The target is a phage tail protein from Burkholderiales, or possibly one domain of it, and the binder is a 113-residue nanobody.

Target sequence: MAFNLTPTETFKETVTVNVKQANGGWKQDSYIGEFKRASEEERKALAALSDVDLVRDRLVGWSMKDDNKNDVPFTPENLDALCSFTAAVRETAVTFWQANLGAKQKN

Starting nanobody: QVQLVESGGGLVQPGRSLRLSCAASGYGLGRYSKAWYRQAPGKQRELVASILINGVPFYADSVKGRFTISRDNGKNTVYLQMNSLKPEDTAVYYCNVGNELYWGQGTQVTVSS

The two are predicted to dock like this:
Amino acid sequence: MAFNLTPTETFKETVTVNVKQANGGWKQDSYIGEFKRASEEERKALAALSDVDLVRDRLVGWSMKDDNKNDVPFTPENLDALCSFTAAVRETAVTFWQANLGAKQKN
Amino acid sequence: QVQLVESGGGLVQPGRSLRLSCAASGYGLGRYSKAWYRQAPGKQRELVASILINGVPFYADSVKGRFTISRDNGKNTVYLQMNSLKPEDTAVYYCNVGNELYWGQGTQVTVSS
Repeated sequence: MAFNLTPTETFKETVTVNVKQANGGWKQDSYIGEFKRASEEERKALAALSDVDLVRDRLVGWSMKDDNKNDVPFTPENLDALCSFTAAVRETAVTFWQANLGAKQKN
Repeated sequence: QVQLVESGGGLVQPGRSLRLSCAASGYGLGRYSKAWYRQAPGKQRELVASILINGVPFYADSVKGRFTISRDNGKNTVYLQMNSLKPEDTAVYYCNVGNELYWGQGTQVTVSS
């Protein structure tokens, strides 16, 4: 049994967002986000940020496809679009904290 | 378009000081944290200091007490004050905005007798 005291600087996790549709139904959208790991020293200051400010600080890349299966590149414009989508921002922030804290609970 | 231009590097003797500047161009950059990284020959790039959007700074253990990160939002500029420089601080220093989203070209700092 081993314990690595120097974990990777980043980690990847799937972000899943339930999106309310115009017809009243739900659609599940997902992408794989790459996040900068937060140290214990950083934790309190990061927790004081809004979800949007946290996402802009910790999300450093993604693997994301649109409904036509085309890649959606990680760009400032696309990050702004993600950050204007309330449910996406909230789920991204929640996903970051769950993964950073080692909480592997899946719904 | 976003451009980051570092300046202030150079050759100095141990114990001396340098101040690095990173001037950023492009709007919307005030929404991002800013950081300094460094890379010595043959080594991996490492975080030196960062400053969150709310102004809270963080430092690598190797530079705590010697280096200070600061910013001037009015000039869209981030600084690294490097005091008590050691040969181990020799590296190319890179400005970073947006937690790896934007990178500068780097400025060389050499600390040698």

The site on the target spans helical residues (E41, E42, A45, L46, D53, R56, D57, P76, L79, D80), strand residues (K36, V60) and loop residues (L49, L59, F74, T75). Numbering is sequential along each chain and follows no antibody scheme. All structures and outcomes here are computed predictions, not measurements. Each step changes the binder and is compared with the baseline, the best design up to that point.

## Step 1: F58→N + Y102→R

In the binder, F58 of CDR2 packs against target E41, E42 and A45, while Y102 of CDR3 rests on target P76. The pair of changes is predicted to be harmful. The variant has no reliable pose. Losing two aromatic surfaces may be the cause, but their effects cannot be separated.

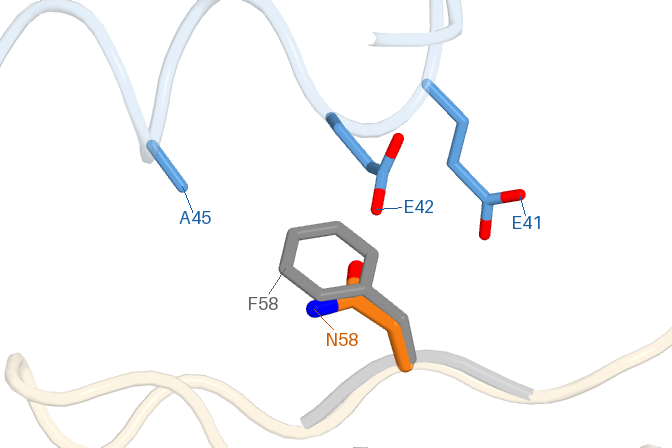
F58→N near target E41, E42 and A45, overlaid on the earlier pose, with the old side chain gray, the new one orange and target residues blue. Dashes in these pictures mark polar contacts in a single prediction; the description keeps to bonds found in a majority of the models.

## Step 2: R31→E + N54→W

R31 of CDR1 forms a salt bridge with target D80 and lies against the like-charged target R56. N54 of CDR2 touches target L49. Predicted affinity decreases, and the binder cannot be placed with confidence. The charge reversal, the bulky tryptophan or both could be responsible.

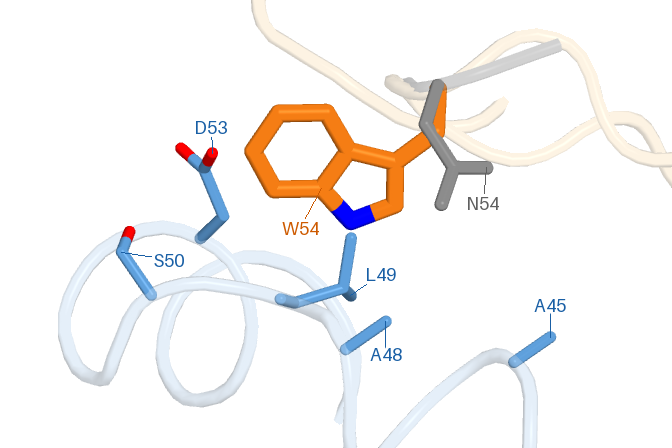
N54→W near target A45, L49 and D53, overlaid on the earlier pose.

## Step 3: N99→E

N99 of CDR3 hydrogen-bonds to target K36 and the backbone of target D57, and packs against both residues and V60. Glutamate here is expected to hurt. No dependable pose emerges. Unlike the amide, a carboxylate cannot donate a hydrogen bond, and it may be repelled by target D57.

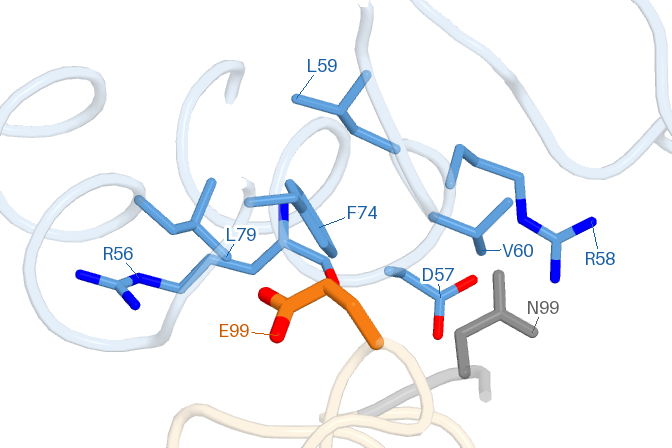
N99→E with target R56, D57 and V60.

## Step 4: R31→K

The binder's R31 pairs with target D80 while lying alongside target R56. Lysine is predicted to boost binding, and K31 joins the baseline. It keeps the same contacts, while binder L101 moves from target F74 to P76. Its smaller charged group may sit more easily beside R56, though the contacts do not settle this.

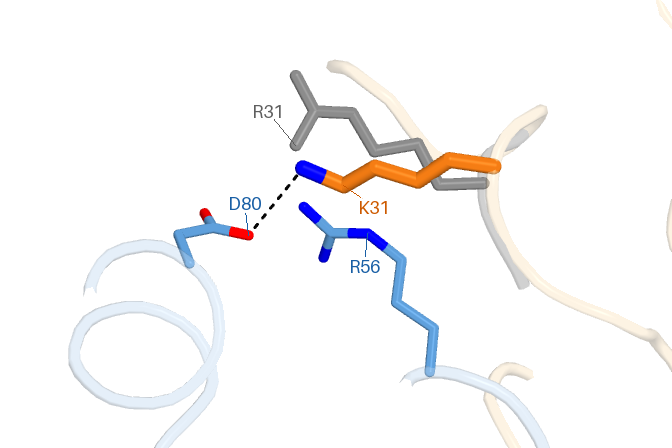
R31→K with target R56 and D80.

## Step 5: G98→S + L101→F

In CDR3, G98 only grazes target R56, and L101 packs on target P76. Together the changes are predicted to be helpful, and both are carried forward. S98 hydrogen-bonds to target D57, and F101 spreads across target F74, T75, P76 and L79. A broad ring plausibly suits this largely hydrophobic patch, but this step alone cannot divide the credit.

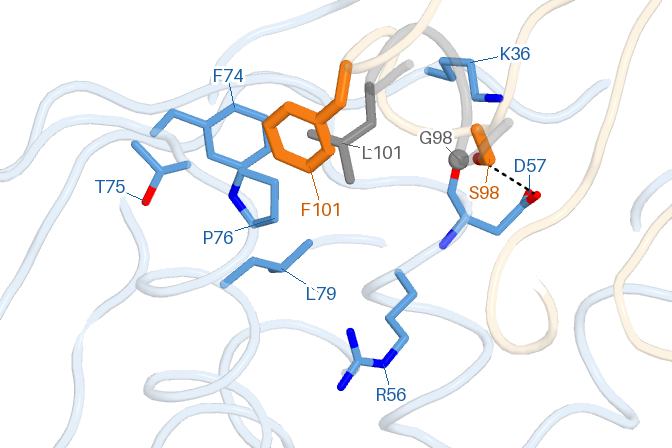
G98→S + L101→F with target D57, F74, T75, P76 and L79.

## Step 6: S98→E

The binder's S98 hydrogen-bonds to target D57. With glutamate, predicted affinity decreases. E98 forms a salt bridge with target R56, and binder N99 gains a hydrogen bond to the backbone of target L59. These gains apparently fail to offset placing a longer, acidic side chain near D57.

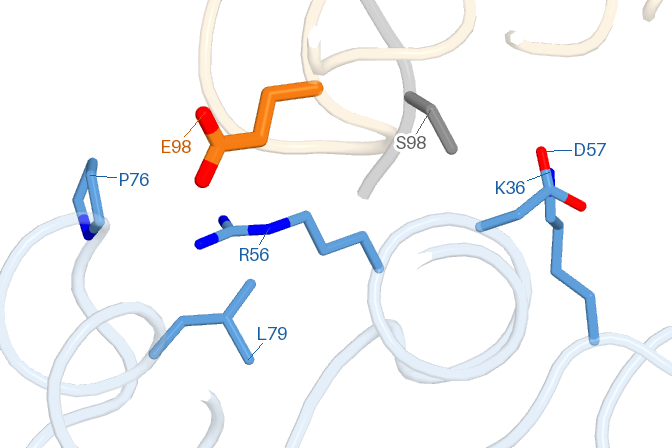
S98→E with target K36, R56 and D57.

## Step 7: S98→E + F101→Y

S98 bonds to target D57, and F101 covers target F74, T75, P76 and L79. This combination is predicted to diminish binding sharply, and it yields no trustworthy pose. The loss exceeds that of S98→E alone, suggesting that the tyrosine hydroxyl fits the patch poorly, at least alongside E98.

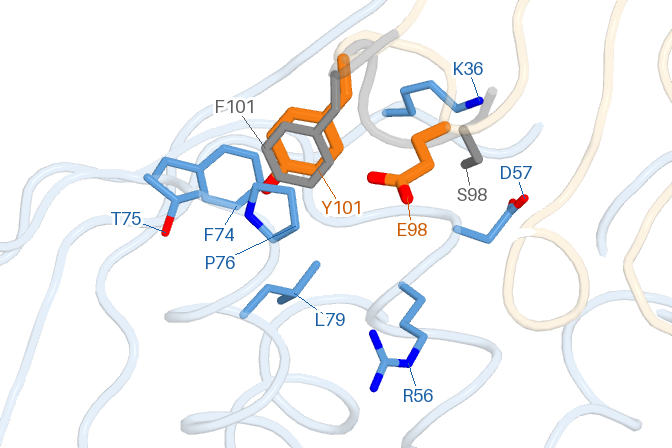
S98→E + F101→Y with target R56, D57, F74, P76 and L79.

## Step 8: S98→A

Alanine removes the hydroxyl of S98, which bonds to target D57. The change is predicted to be harmless but brings no gain, so the baseline keeps serine. A98 makes no lasting target contact. The hydrogen bond therefore seems dispensable, which points toward F101 as the main contributor in step 5.

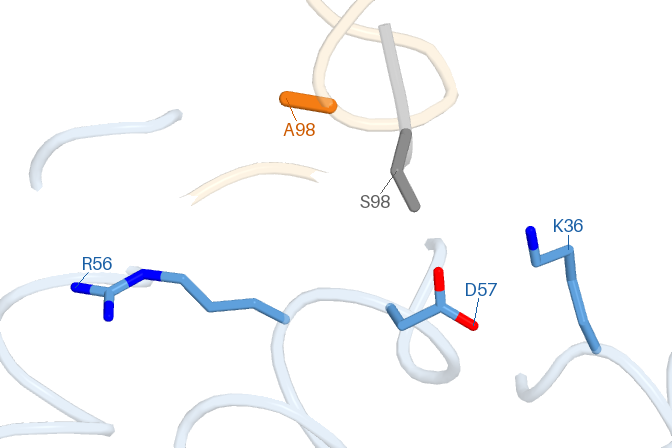
S98→A with target K36, R56 and D57.

## Step 9: F101→V

The ring of F101 lies across target F74, T75, P76 and L79. Valine is expected to hurt binding. It still reaches F74 and P76 but loses T75 and L79. Hydrophobic character alone seems insufficient without the size to span the patch.

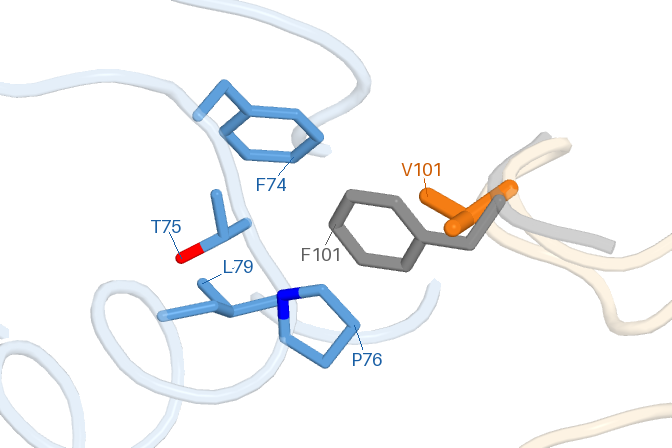
F101→V with target F74, T75, P76 and L79.

## Step 10: F58→Y

F58 sits against target E41, E42 and A45. Adding a hydroxyl is predicted to be harmful. Y58 keeps the glutamates but loses A45, and the binder's framework D61 comes close to the like-charged target E41. The lost packing and the repulsion may both contribute.

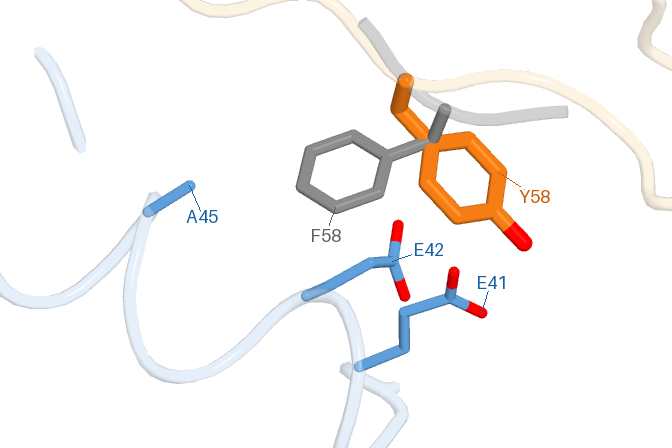
F58→Y with target E41, E42 and A45.

## Step 11: I53→V + E100→G

The binder's I53, in CDR2, packs on target D53, while E100 in CDR3 has no persistent target contact. Predicted affinity increases, and both changes enter the baseline. V53 retains the contact, G100 makes none, and binder S98 now packs on target D57. Removing a negative charge near an acidic site, or freeing the loop, could help, but the contacts give no clear explanation and neither change is tested alone.

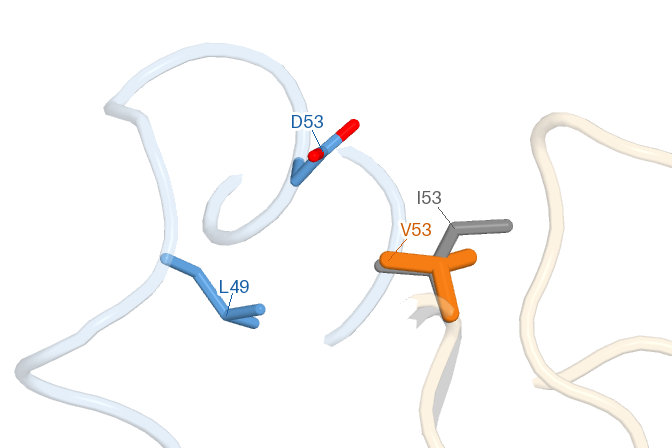
I53→V with target L49 and D53.

## Step 12: S98→G + F101→N

In this baseline, S98 bonds through its backbone to target K36, bonds to the backbone of target R56 and packs on target D57. F101 covers the patch around target P76. The changes are predicted to be very harmful. G98 loses steady contact and N101 only brushes target F74, although binder Y32 gains packing on R56. A small polar residue probably leaves the patch uncovered, and glycine may add to the loss.

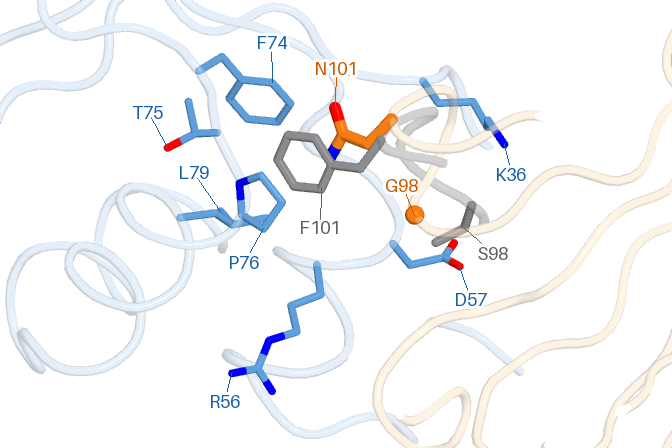
S98→G + F101→N with target K36, R56, D57, F74 and P76.

## Step 13: F58→Y + F101→L

F58 contacts target E41, E42 and A45, and F101 contacts target F74, T75, P76 and L79. Predicted affinity decreases steeply. Y58 again loses A45, with binder D61 approaching E41, and L101 falls short of L79. Binder Y32 gains packing on target R56, but N99 loses its bond to that residue's backbone. The drop is larger than for F58→Y on the earlier baseline, so leucine probably adds a cost.

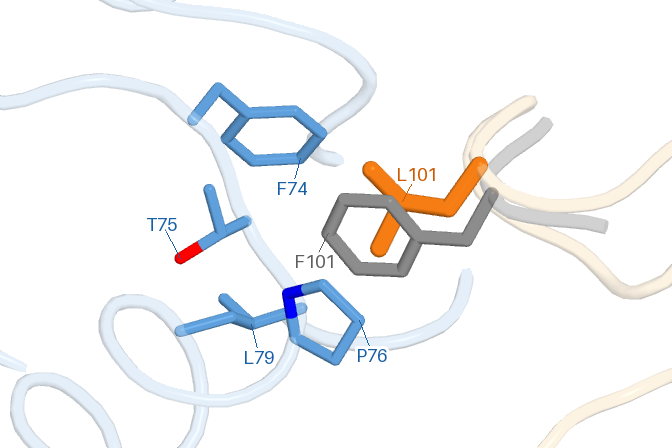
F101→L with target F74, T75, P76 and L79.

## Step 14: K31→E

K31 forms a salt bridge with target D80 next to target R56. Reversing its charge is predicted to diminish binding. E31 pairs with R56 instead of D80, and binder S98 no longer packs on target D57. Pairing with D80 appears more valuable than relieving the repulsion from R56.

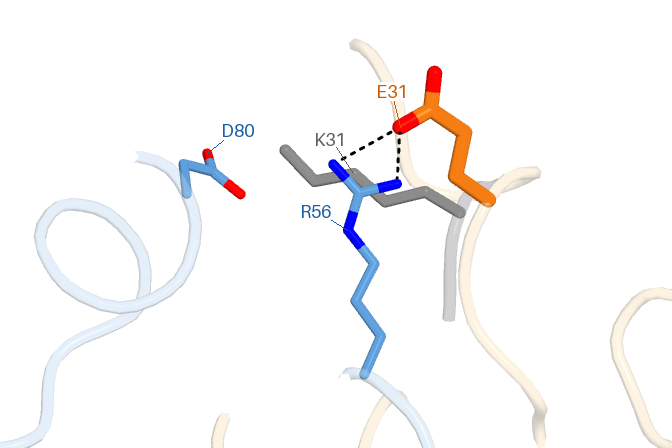
K31→E with target R56 and D80.

## Step 15: N54→W

N54 rests against target L49. Tryptophan, now introduced alone, is expected to hurt severely. The variant lacks a credible pose, so no new contacts can be assigned. The large ring system may not fit beside L49, and it may also have contributed to the loss in step 2.

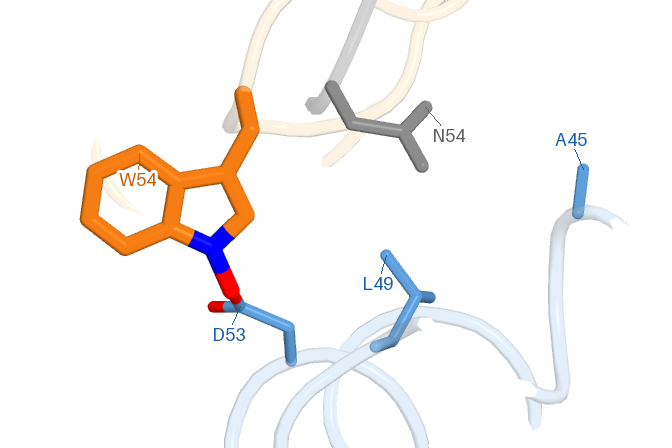
N54→W with target A45, L49 and D53.

## Step 16: L52→T + S98→F

L52 of CDR2 packs on target A45 and L46, and S98 engages target K36, R56 and D57. A large decrease in affinity is predicted. T52 only skims target L46 and D57. F98 reaches the patch of target F74, T75, P76 and L79, while binder F101 loses L79 and binder F58 loses A45. The two CDR3 rings may compete for one surface as the CDR2 packing weakens.

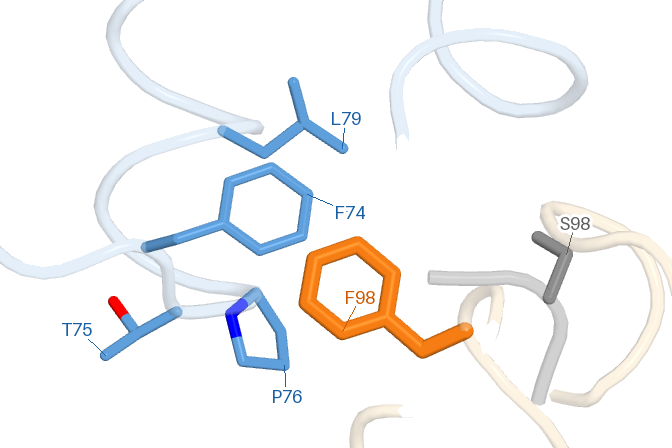
S98→F with target F74, T75, P76 and L79, with the old binder overlaid on the new pose.

## Step 17: N54→M + Y102→F

N54 touches target L49, and Y102 touches target P76. These changes are predicted to diminish binding greatly. M54 adds target A45 and F102 keeps P76, but binder S98 and N99 lose their packing on target D57 and V60, respectively. CDR3 may be seated less well, although the local contacts do not explain so large a loss or show which change causes it.

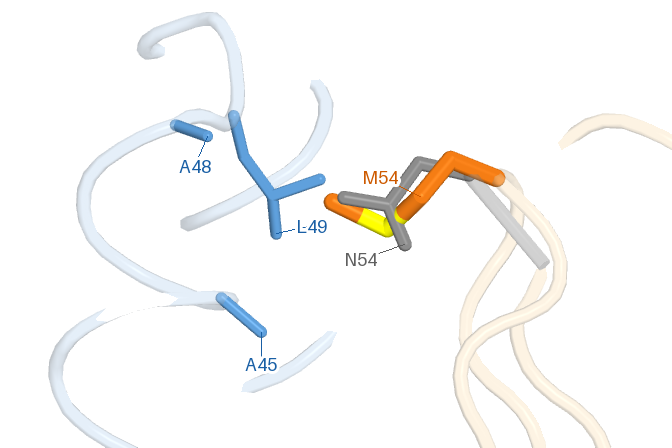
N54→M with target A45, A48 and L49.

## Step 18: L52→F + F101→G

L52 lies on target A45 and L46, and F101 spans the patch around target P76. The pair is predicted to be highly harmful. The pose shifts, with F52 meeting target L46, L49 and D57, and G101 hardly reaching target V60. Binder V53, N54 and V56 lose their contacts, while Y27 and Y32 move onto target P76 and K31 packs on target D80. Losing the CDR3 ring while enlarging position 52 plausibly tips the binder out of place.

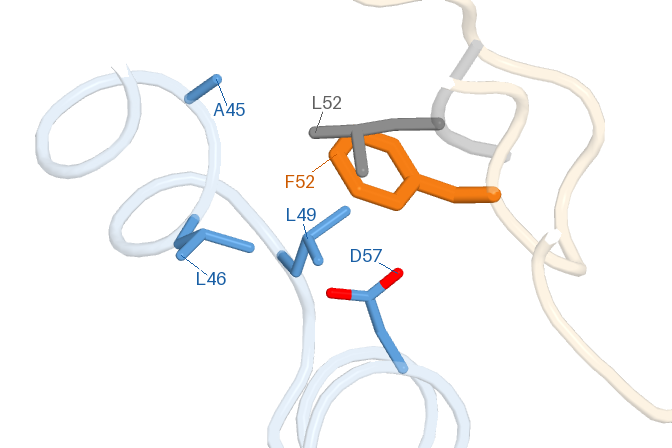
L52→F with target A45, L46, L49 and D57.

## Step 19: S33→R + L52→N

S33 of CDR1 hydrogen-bonds to target D57, and L52 packs on target A45 and L46. The changes are expected to hurt substantially, and no convincing pose is found. Arginine could in principle pair with D57 but may be too long here, while asparagine gives up hydrophobic surface. Either could account for the loss.

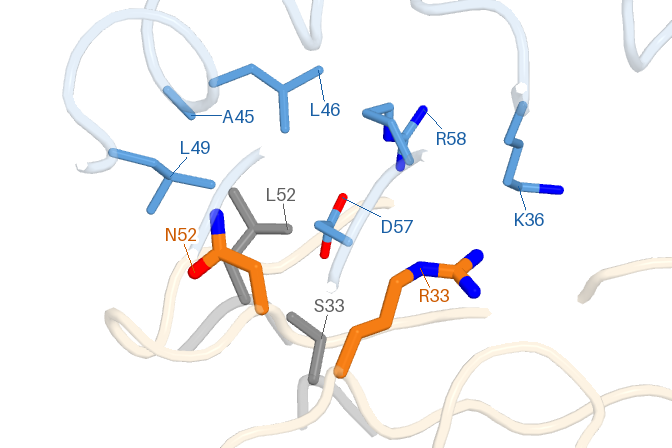
S33→R + L52→N with target A45, L46 and D57.

## The resulting design

The best design is the baseline from step 11, carrying R31→K + I53→V + G98→S + E100→G + L101→F. It is predicted to bind far better than the starting nanobody, and its modelled interface is moderately confident.

Final nanobody: QVQLVESGGGLVQPGRSLRLSCAASGYGLGKYSKAWYRQAPGKQRELVASILVNGVPFYADSVKGRFTISRDNGKNTVYLQMNSLKPEDTAVYYCNVSNGFYWGQGTQVTVSS

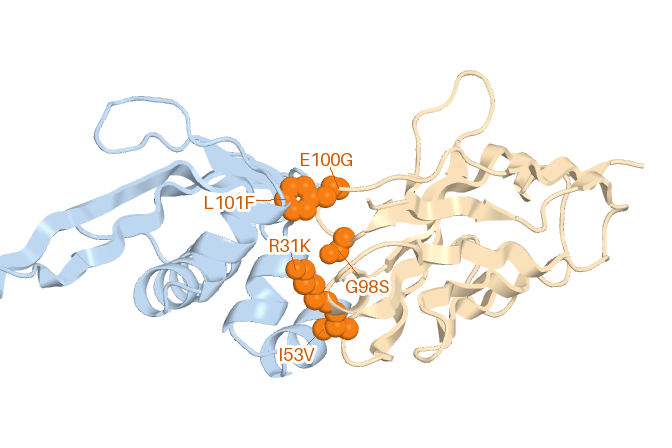
The final complex, with the target pale blue, the binder pale orange and side chains that differ from the start as orange spheres.

## What the target wants

The predictions favor phenylalanine at binder position 101, broad enough to cover target F74, T75, P76 and L79, with Y102 beside it on P76. They also favor phenylalanine over tyrosine at 58, against target E41, E42 and A45. Position 31 does best with a positive charge facing target D80, and with lysine ahead of arginine. Position 98 suits a small residue such as serine or alanine, and 99 prefers the neutral amide of asparagine to glutamate.

The favored design also keeps S33 bonded to target D57, framework K64 paired with target E41, and L52, V53, N54 and V56 along target A45, L46, L49 and D53. Every variant altering position 52 fares poorly, though always with a second change, and V53 and G100 are supported only as a pair.

The predictions argue against glutamate at 31, 98 or 99, tryptophan at 54, and smaller or more polar residues at 101. A new salt bridge is not enough by itself, since those formed with target R56 from positions 31 and 98 both accompany weaker predicted binding.